The target is D-alanine--poly(phosphoribitol) ligase subunit 2 from Halodesulfovibrio.

Target sequence: MFLVEEYRCNTVYYKTFNNVDGIIVNLNERIKKLVEELTFKKVSIDEPLYTSNLIDSMGTVDLALMLEDEFNIKIGTEDIIEPNFDSIEKLSNYVTTRIS

Starting minibinder: SEEKRRYAMLKRRVQRLLSSGKLTPEKKKYLIKQIIKEAKEYGLDIDVDVDVDEIEDEDVLDEVFRTAADIFLDFLDELLNQ

This is the structural model for those sequences.
Amino acid sequence: MFLVEEYRCNTVYYKTFNNVDGIIVNLNERIKKLVEELTFKKVSIDEPLYTSNLIDSMGTVDLALMLEDEFNIKIGTEDIIEPNFDSIEKLSNYVTTRIS
Amino acid sequence: SEEKRRYAMLKRRVQRLLSSGKLTPEKKKYLIKQIIKEAKEYGLDIDVDVDVDEIEDEDVLDEVFRTAADIFLDFLDELLNQ
């Protein structure tokens, strides 16, 4: 029984490790698309969103709803903060922590 | 003008949020406060006689949200028509 569980654990860890860069690139592109739909502008991955006034505080709620739908996650208002929301890159890191 | 583009974008955002079926009471409370804050930055005082965080009745909360949103939308329409 231990060999079967160890194999499953190793397989999960190995796949996650080997796909980290691919997962992040895919998230960046998916989130970039949502942000560009929200703002009607081309937006760089590291460009500030809220602190540059590209989106406002109501826009961050709209973006949170879009992310909930896209990734099937729940985002509470306590997580709608600059460290999580102020760039596509930060959003990708945040969403990564929320995906099981 | 960039100001009118901003007003148009805010209008679309408020309309989309107002018509959303996915807003929790927590998000409605947050949005009411942000609408009041944003309106004040443009010189509009939206007067809400109750503490938004203390609203427990979801129908009352929805009415406050719709009212605040509608007032702000009317104001944005005035700005867009100047």

Every structure and effect described here comes from computational prediction, not from measurement.

## Mutant 1

With L23A/K27P/L31M/K37R, predicted binding deteriorates sharply relative to the template, the best design so far and at this point the starting binder. The mutant cannot be placed reliably on the target, so only the old contacts offer clues. Binder L23 and K27 rest against target L65, and K27 also forms a salt bridge with target E68 and a hydrogen bond to the I75 backbone. Proline can make neither polar link and may distort helix 2. It is a likely culprit, though no swap is isolated.

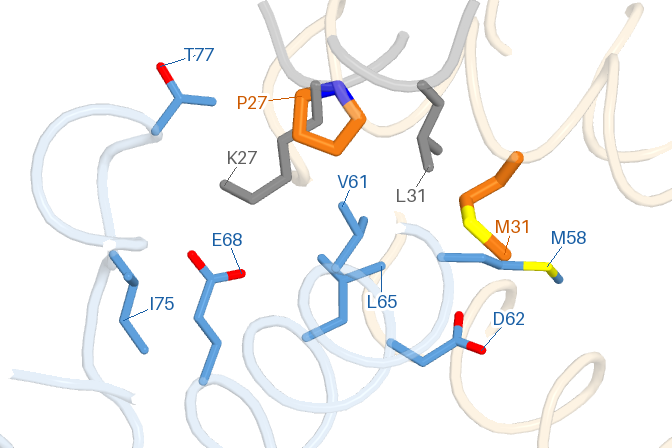
K27P and L31M near target M58, V61, L65, E68 and I75, with old side chains in gray, new ones in orange and target residues in blue. Each close-up shows one of several predicted models, with close polar atoms joined by dashes; a bond that most other predictions lack is treated as absent in the text.

## Mutant 2

L23M has lower predicted affinity than the template. Both side chains reach from the binder's loop to target L65, so the contacts do not explain the drop. Branched leucine may fit there better than the more flexible methionine.

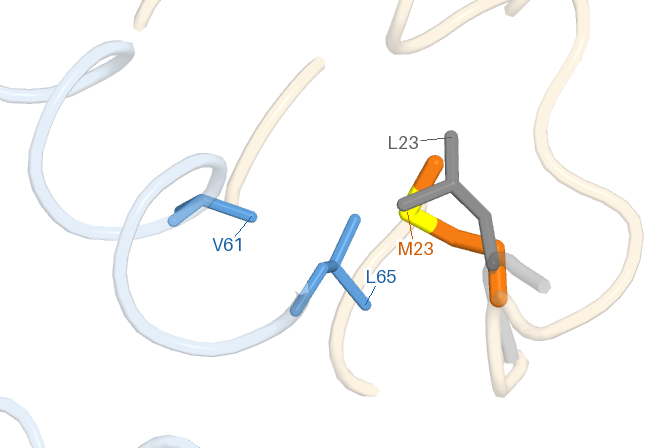
L23M beside target V61 and L65.

## Mutant 3

Q15R/E41K strengthens predicted binding and becomes the template. Neither position, in helix 1 and helix 2 respectively, holds a steady target contact before or after. The added positive charge may suit the acidic target surface, but that is an inference, and neither swap can be credited alone.

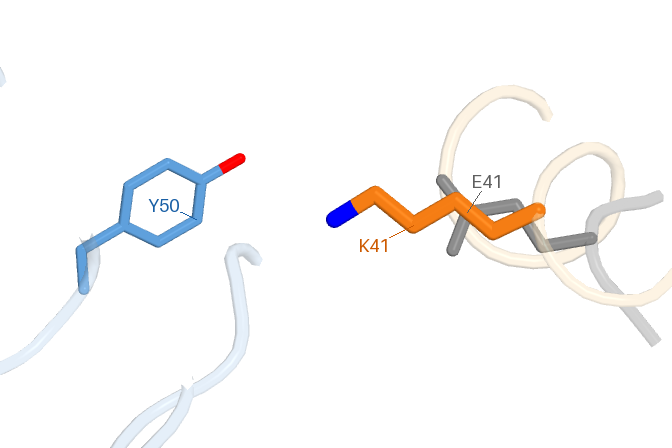
E41K with target Y50.

## Mutant 4

With L18S/G21E/Y30F/I36K, the complex is expected to form more readily, and all four swaps carry forward. Only position 30, in helix 2, touches the target. Phenylalanine keeps tyrosine's contacts with target V61 and T77 and adds I80, suggesting that this largely nonpolar patch prefers a ring without a hydroxyl.

Nearby, binder K37 gains a hydrogen bond to target Y50, while binder Q34 loses one to S57. The individual contributions remain unresolved.

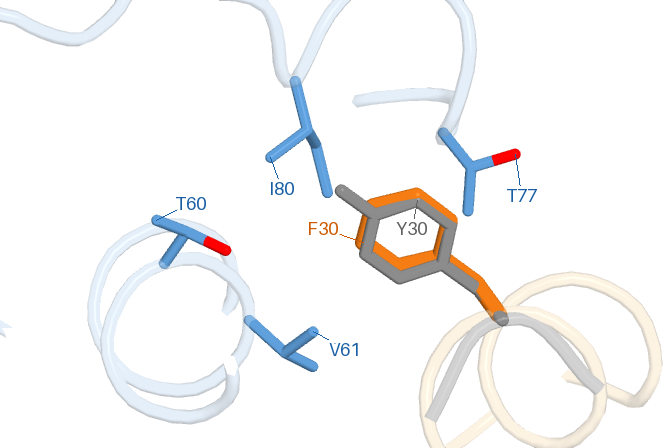
Y30F among target T60, V61, T77 and I80.

## Mutant 5

Benchmarked against the template, V14A ranks far higher for predicted binding and replaces it. Valine and alanine both touch target M58 from helix 1, but the smaller residue probably lets the helix settle more snugly around it.

Consistent with that, binder L10 now reaches M58, and binder R6 forms a hydrogen bond to the target N53 backbone. In helix 2, K37 meets target S57, while Q34 and E38 leave M58. Here a single swap accounts for the whole gain.

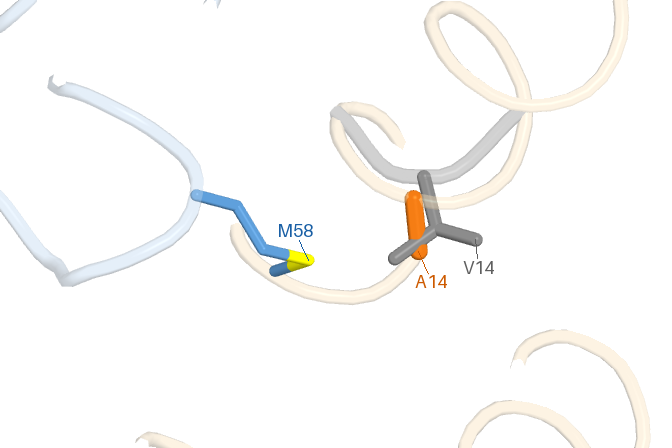
V14A next to target M58.

## Mutant 6

For R6Y/L10K/L31M/E38D, modelled binding deteriorates greatly. Binder Y6 loses arginine's hydrogen bond to target N53, and binder K41 loses the one it makes to N53 in the template. K10 trades nonpolar contact with target M58 for a salt bridge to D56.

Binder M31 retains leucine's partners, and D38 keeps its hydrogen bonds to target S57. The changes in helix 1 are therefore the more visible suspects, and the new salt bridge does not rescue the combination.

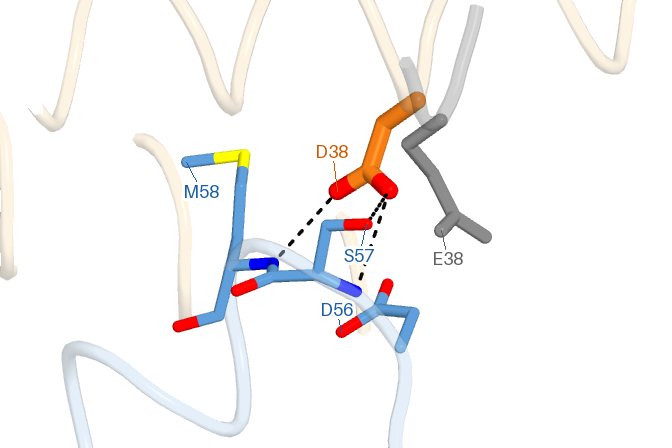
E38D near target D56, S57 and M58.

## Mutant 7

E26D shows predicted affinity similar to the template's and is not kept. In helix 2, glutamate hydrogen-bonds to the side chain and backbone of target T77, while the shorter aspartate only grazes that residue. Those bonds may matter little, or their loss may be offset by less repulsion from target E78.

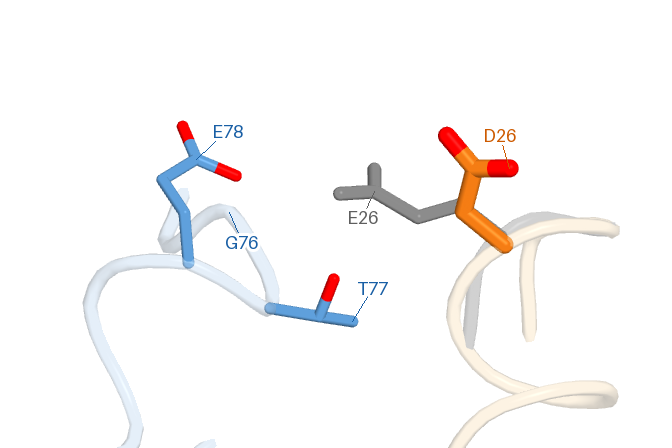
E26D alongside target G76, T77 and E78.

## Mutant 8

E26D/D49G leaves predicted binding about as it is, and the template stays. Binder D26 again all but loses touch with target T77. Loop position 49 has no steady target contact as either residue, and glycine there adds no evident benefit.

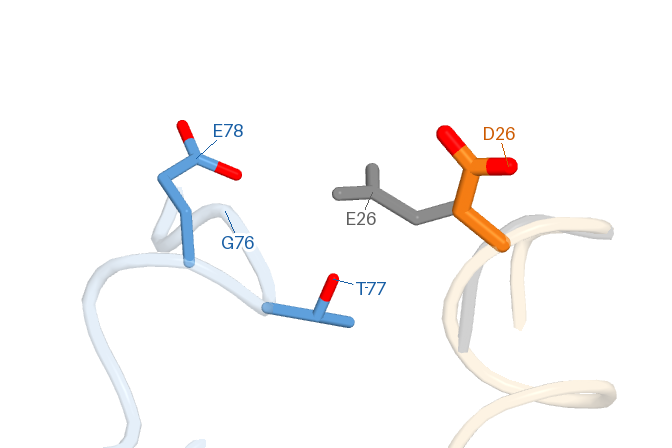
E26D with target G76, T77 and E78.

## Mutant 9

If the binder takes R6Q/K27L/F30Y/K37Y, the complex is predicted to form far less readily. Binder L27 touches target V61 and L65 but cannot make lysine's links to E68 and I75. Binder Q6, Y30 and Y37 lose, respectively, the hydrogen bond to target N53, the contact with I80 and the hydrogen bond to Y50.

Helix 1 also appears to shift: M9 and R12 meet target F40, while R13 leaves D62 and A14 leaves M58. The damage cannot be assigned to one swap.

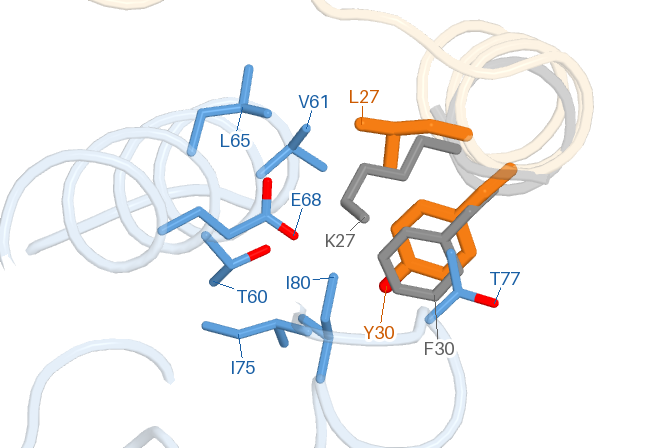
K27L and F30Y facing target V61, L65, E68, I75, T77 and I80.

## Mutant 10

Against the template, K27N/K41M ranks far lower for predicted binding, and no dependable arrangement of the complex emerges. Asparagine is uncharged and probably too short to span target L65, E68 and I75 as binder K27 does. Methionine cannot replace binder K41's hydrogen bond to target N53. Every mutant lacking K27 has fared much worse, though always with other swaps present.

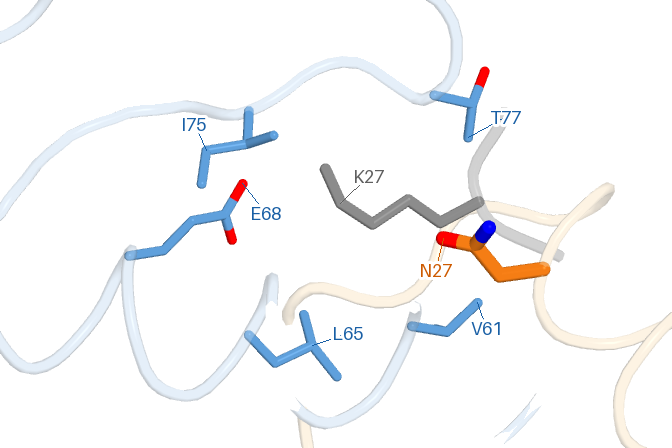
K27N near target V61, L65, E68, I75 and T77.

## Mutant 11

With V60E/I71R, predicted binding is essentially unchanged, so the template remains. Both positions lie in the binder's helix 3 without steady target contact, which may be why charged residues can replace nonpolar ones.

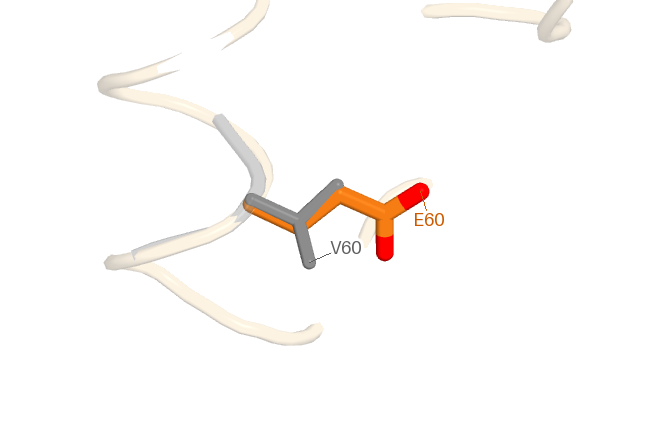
V60E, with no target residue close enough to show.

## Mutant 12

K40R gives about the same computed affinity and is not adopted. The swap preserves a positive charge in helix 2, and neither side chain steadily engages the target.

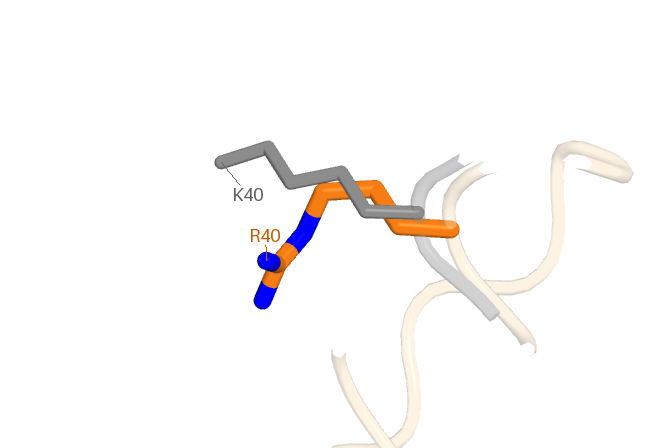
K40R, with no target residue in close range.

## Mutant 13

A14T/E38L weakens predicted binding. Binder T14 still touches target M58 but restores a branched side chain much like valine. Binder L38 also meets M58, giving up glutamate's hydrogen bonds to target S57.

Binder R6 loses its bond to target N53, and R13 loses close packing with D56 and M58. Removing the like-charge pairing of binder E38 and target D56 is not enough to compensate, and either swap could be responsible.

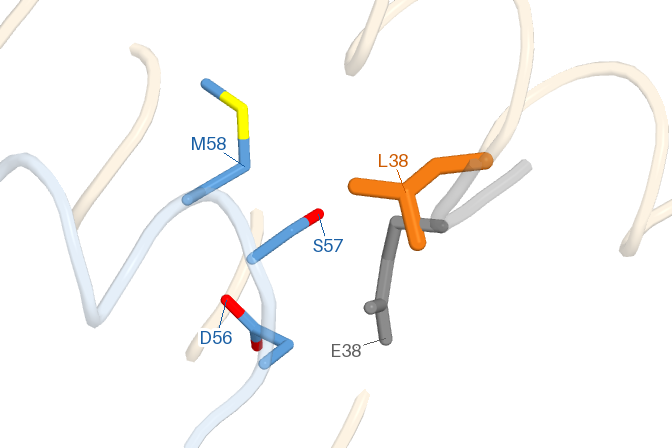
E38L beside target D56, S57 and M58.

## Mutant 14

With A68V, the complex is expected to form about as readily as before, and the template stands. This helix 3 position has no steady target contact with either residue, so the extra bulk seems to go unnoticed.

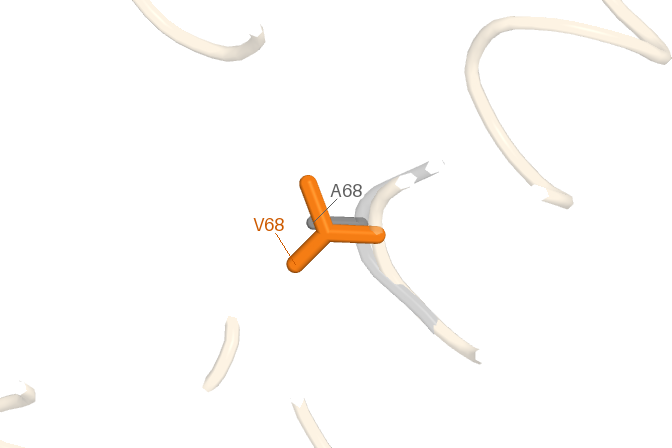
A68V, with no target residue near enough to draw.

## Mutant 15

V60E alone ranks roughly level with the template for predicted binding and is not retained. Binder position 60 again stays clear of the target. Read with mutant 11, this suggests that I71R is also near neutral.

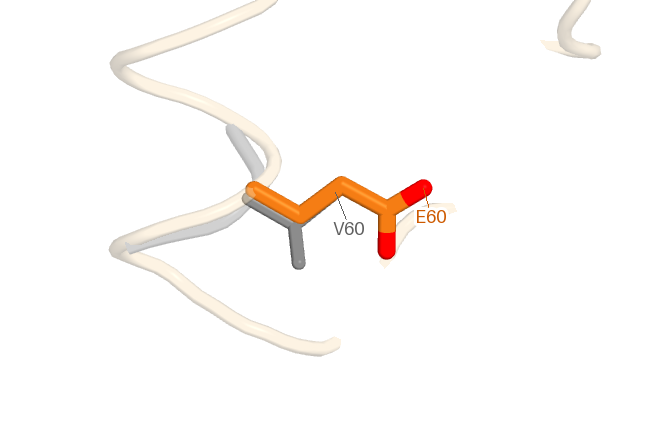
V60E, with no target residue nearby to display.

## Mutant 16

For E2D/A14V, predicted binding deteriorates steeply. Binder position 2 makes no steady target contact either way. Valine at 14 still touches target M58, but binder R6 loses N53, and L10 loses D56 and M58. This largely reverses the changes in mutant 5, making valine's bulk the probable cause.

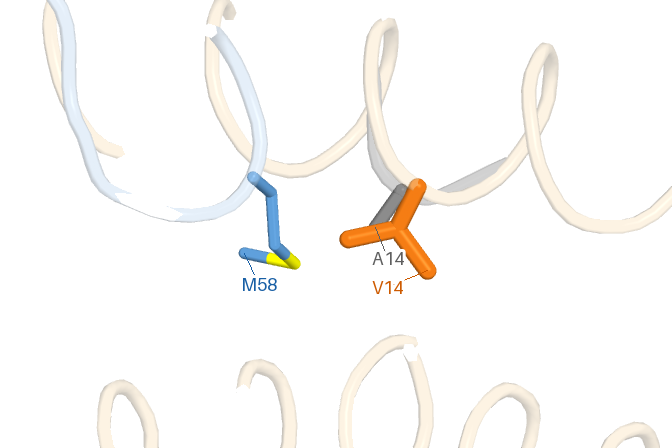
A14V against target M58.

## The resulting design

The best design is mutant 5, carrying V14A/Q15R/L18S/G21E/Y30F/I36K/E41K. Its predicted binding is far better than the starting binder's, and its interface is modelled with confidence.

Final sequence: SEEKRRYAMLKRRARRLSSSEKLTPEKKKFLIKQIKKEAKKYGLDIDVDVDVDEIEDEDVLDEVFRTAADIFLDFLDELLNQ

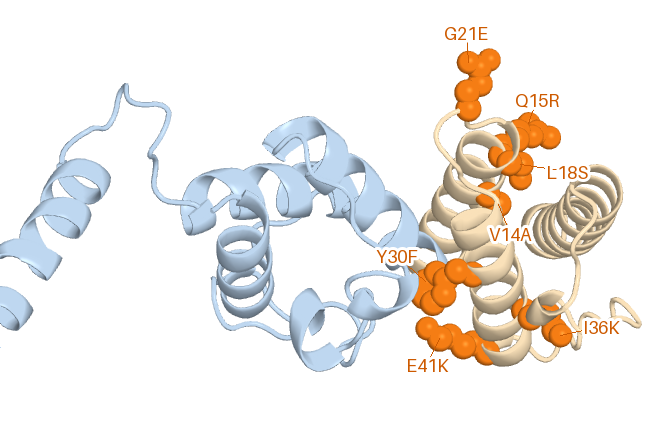
The whole final complex, with the target in pale blue, the binder in pale orange and side chains that differ from the start as orange spheres.

## What this target wants

The predictions favor a close, nonpolar fit around target M58, supplied by binder L10, A14, L17, L31, I35 and F72. The clearest preference is for alanine at 14, where both valine and threonine accompany poorer results. Leucine at 23 is preferred to methionine against target L65, and phenylalanine at 30 appears to suit target V61, T77 and I80.

Around that core, the models favor long, positively charged side chains. Binder R13 pairs with target D56 and D62, R16 with D62, K22 with D69, and K27 with E68. Binder R6 and K41 hydrogen-bond to target N53, K37 to Y50, and E38 to S57. Support for these comes from modelled contacts and combined swaps, so their separate values are uncertain.

The swaps tried at binder positions 26, 40, 49, 60, 68 and 71 make little predicted difference. The changes to avoid are added bulk at 14, replacement of K27, and combinations that strip away the hydrogen bonds to target N53 and S57.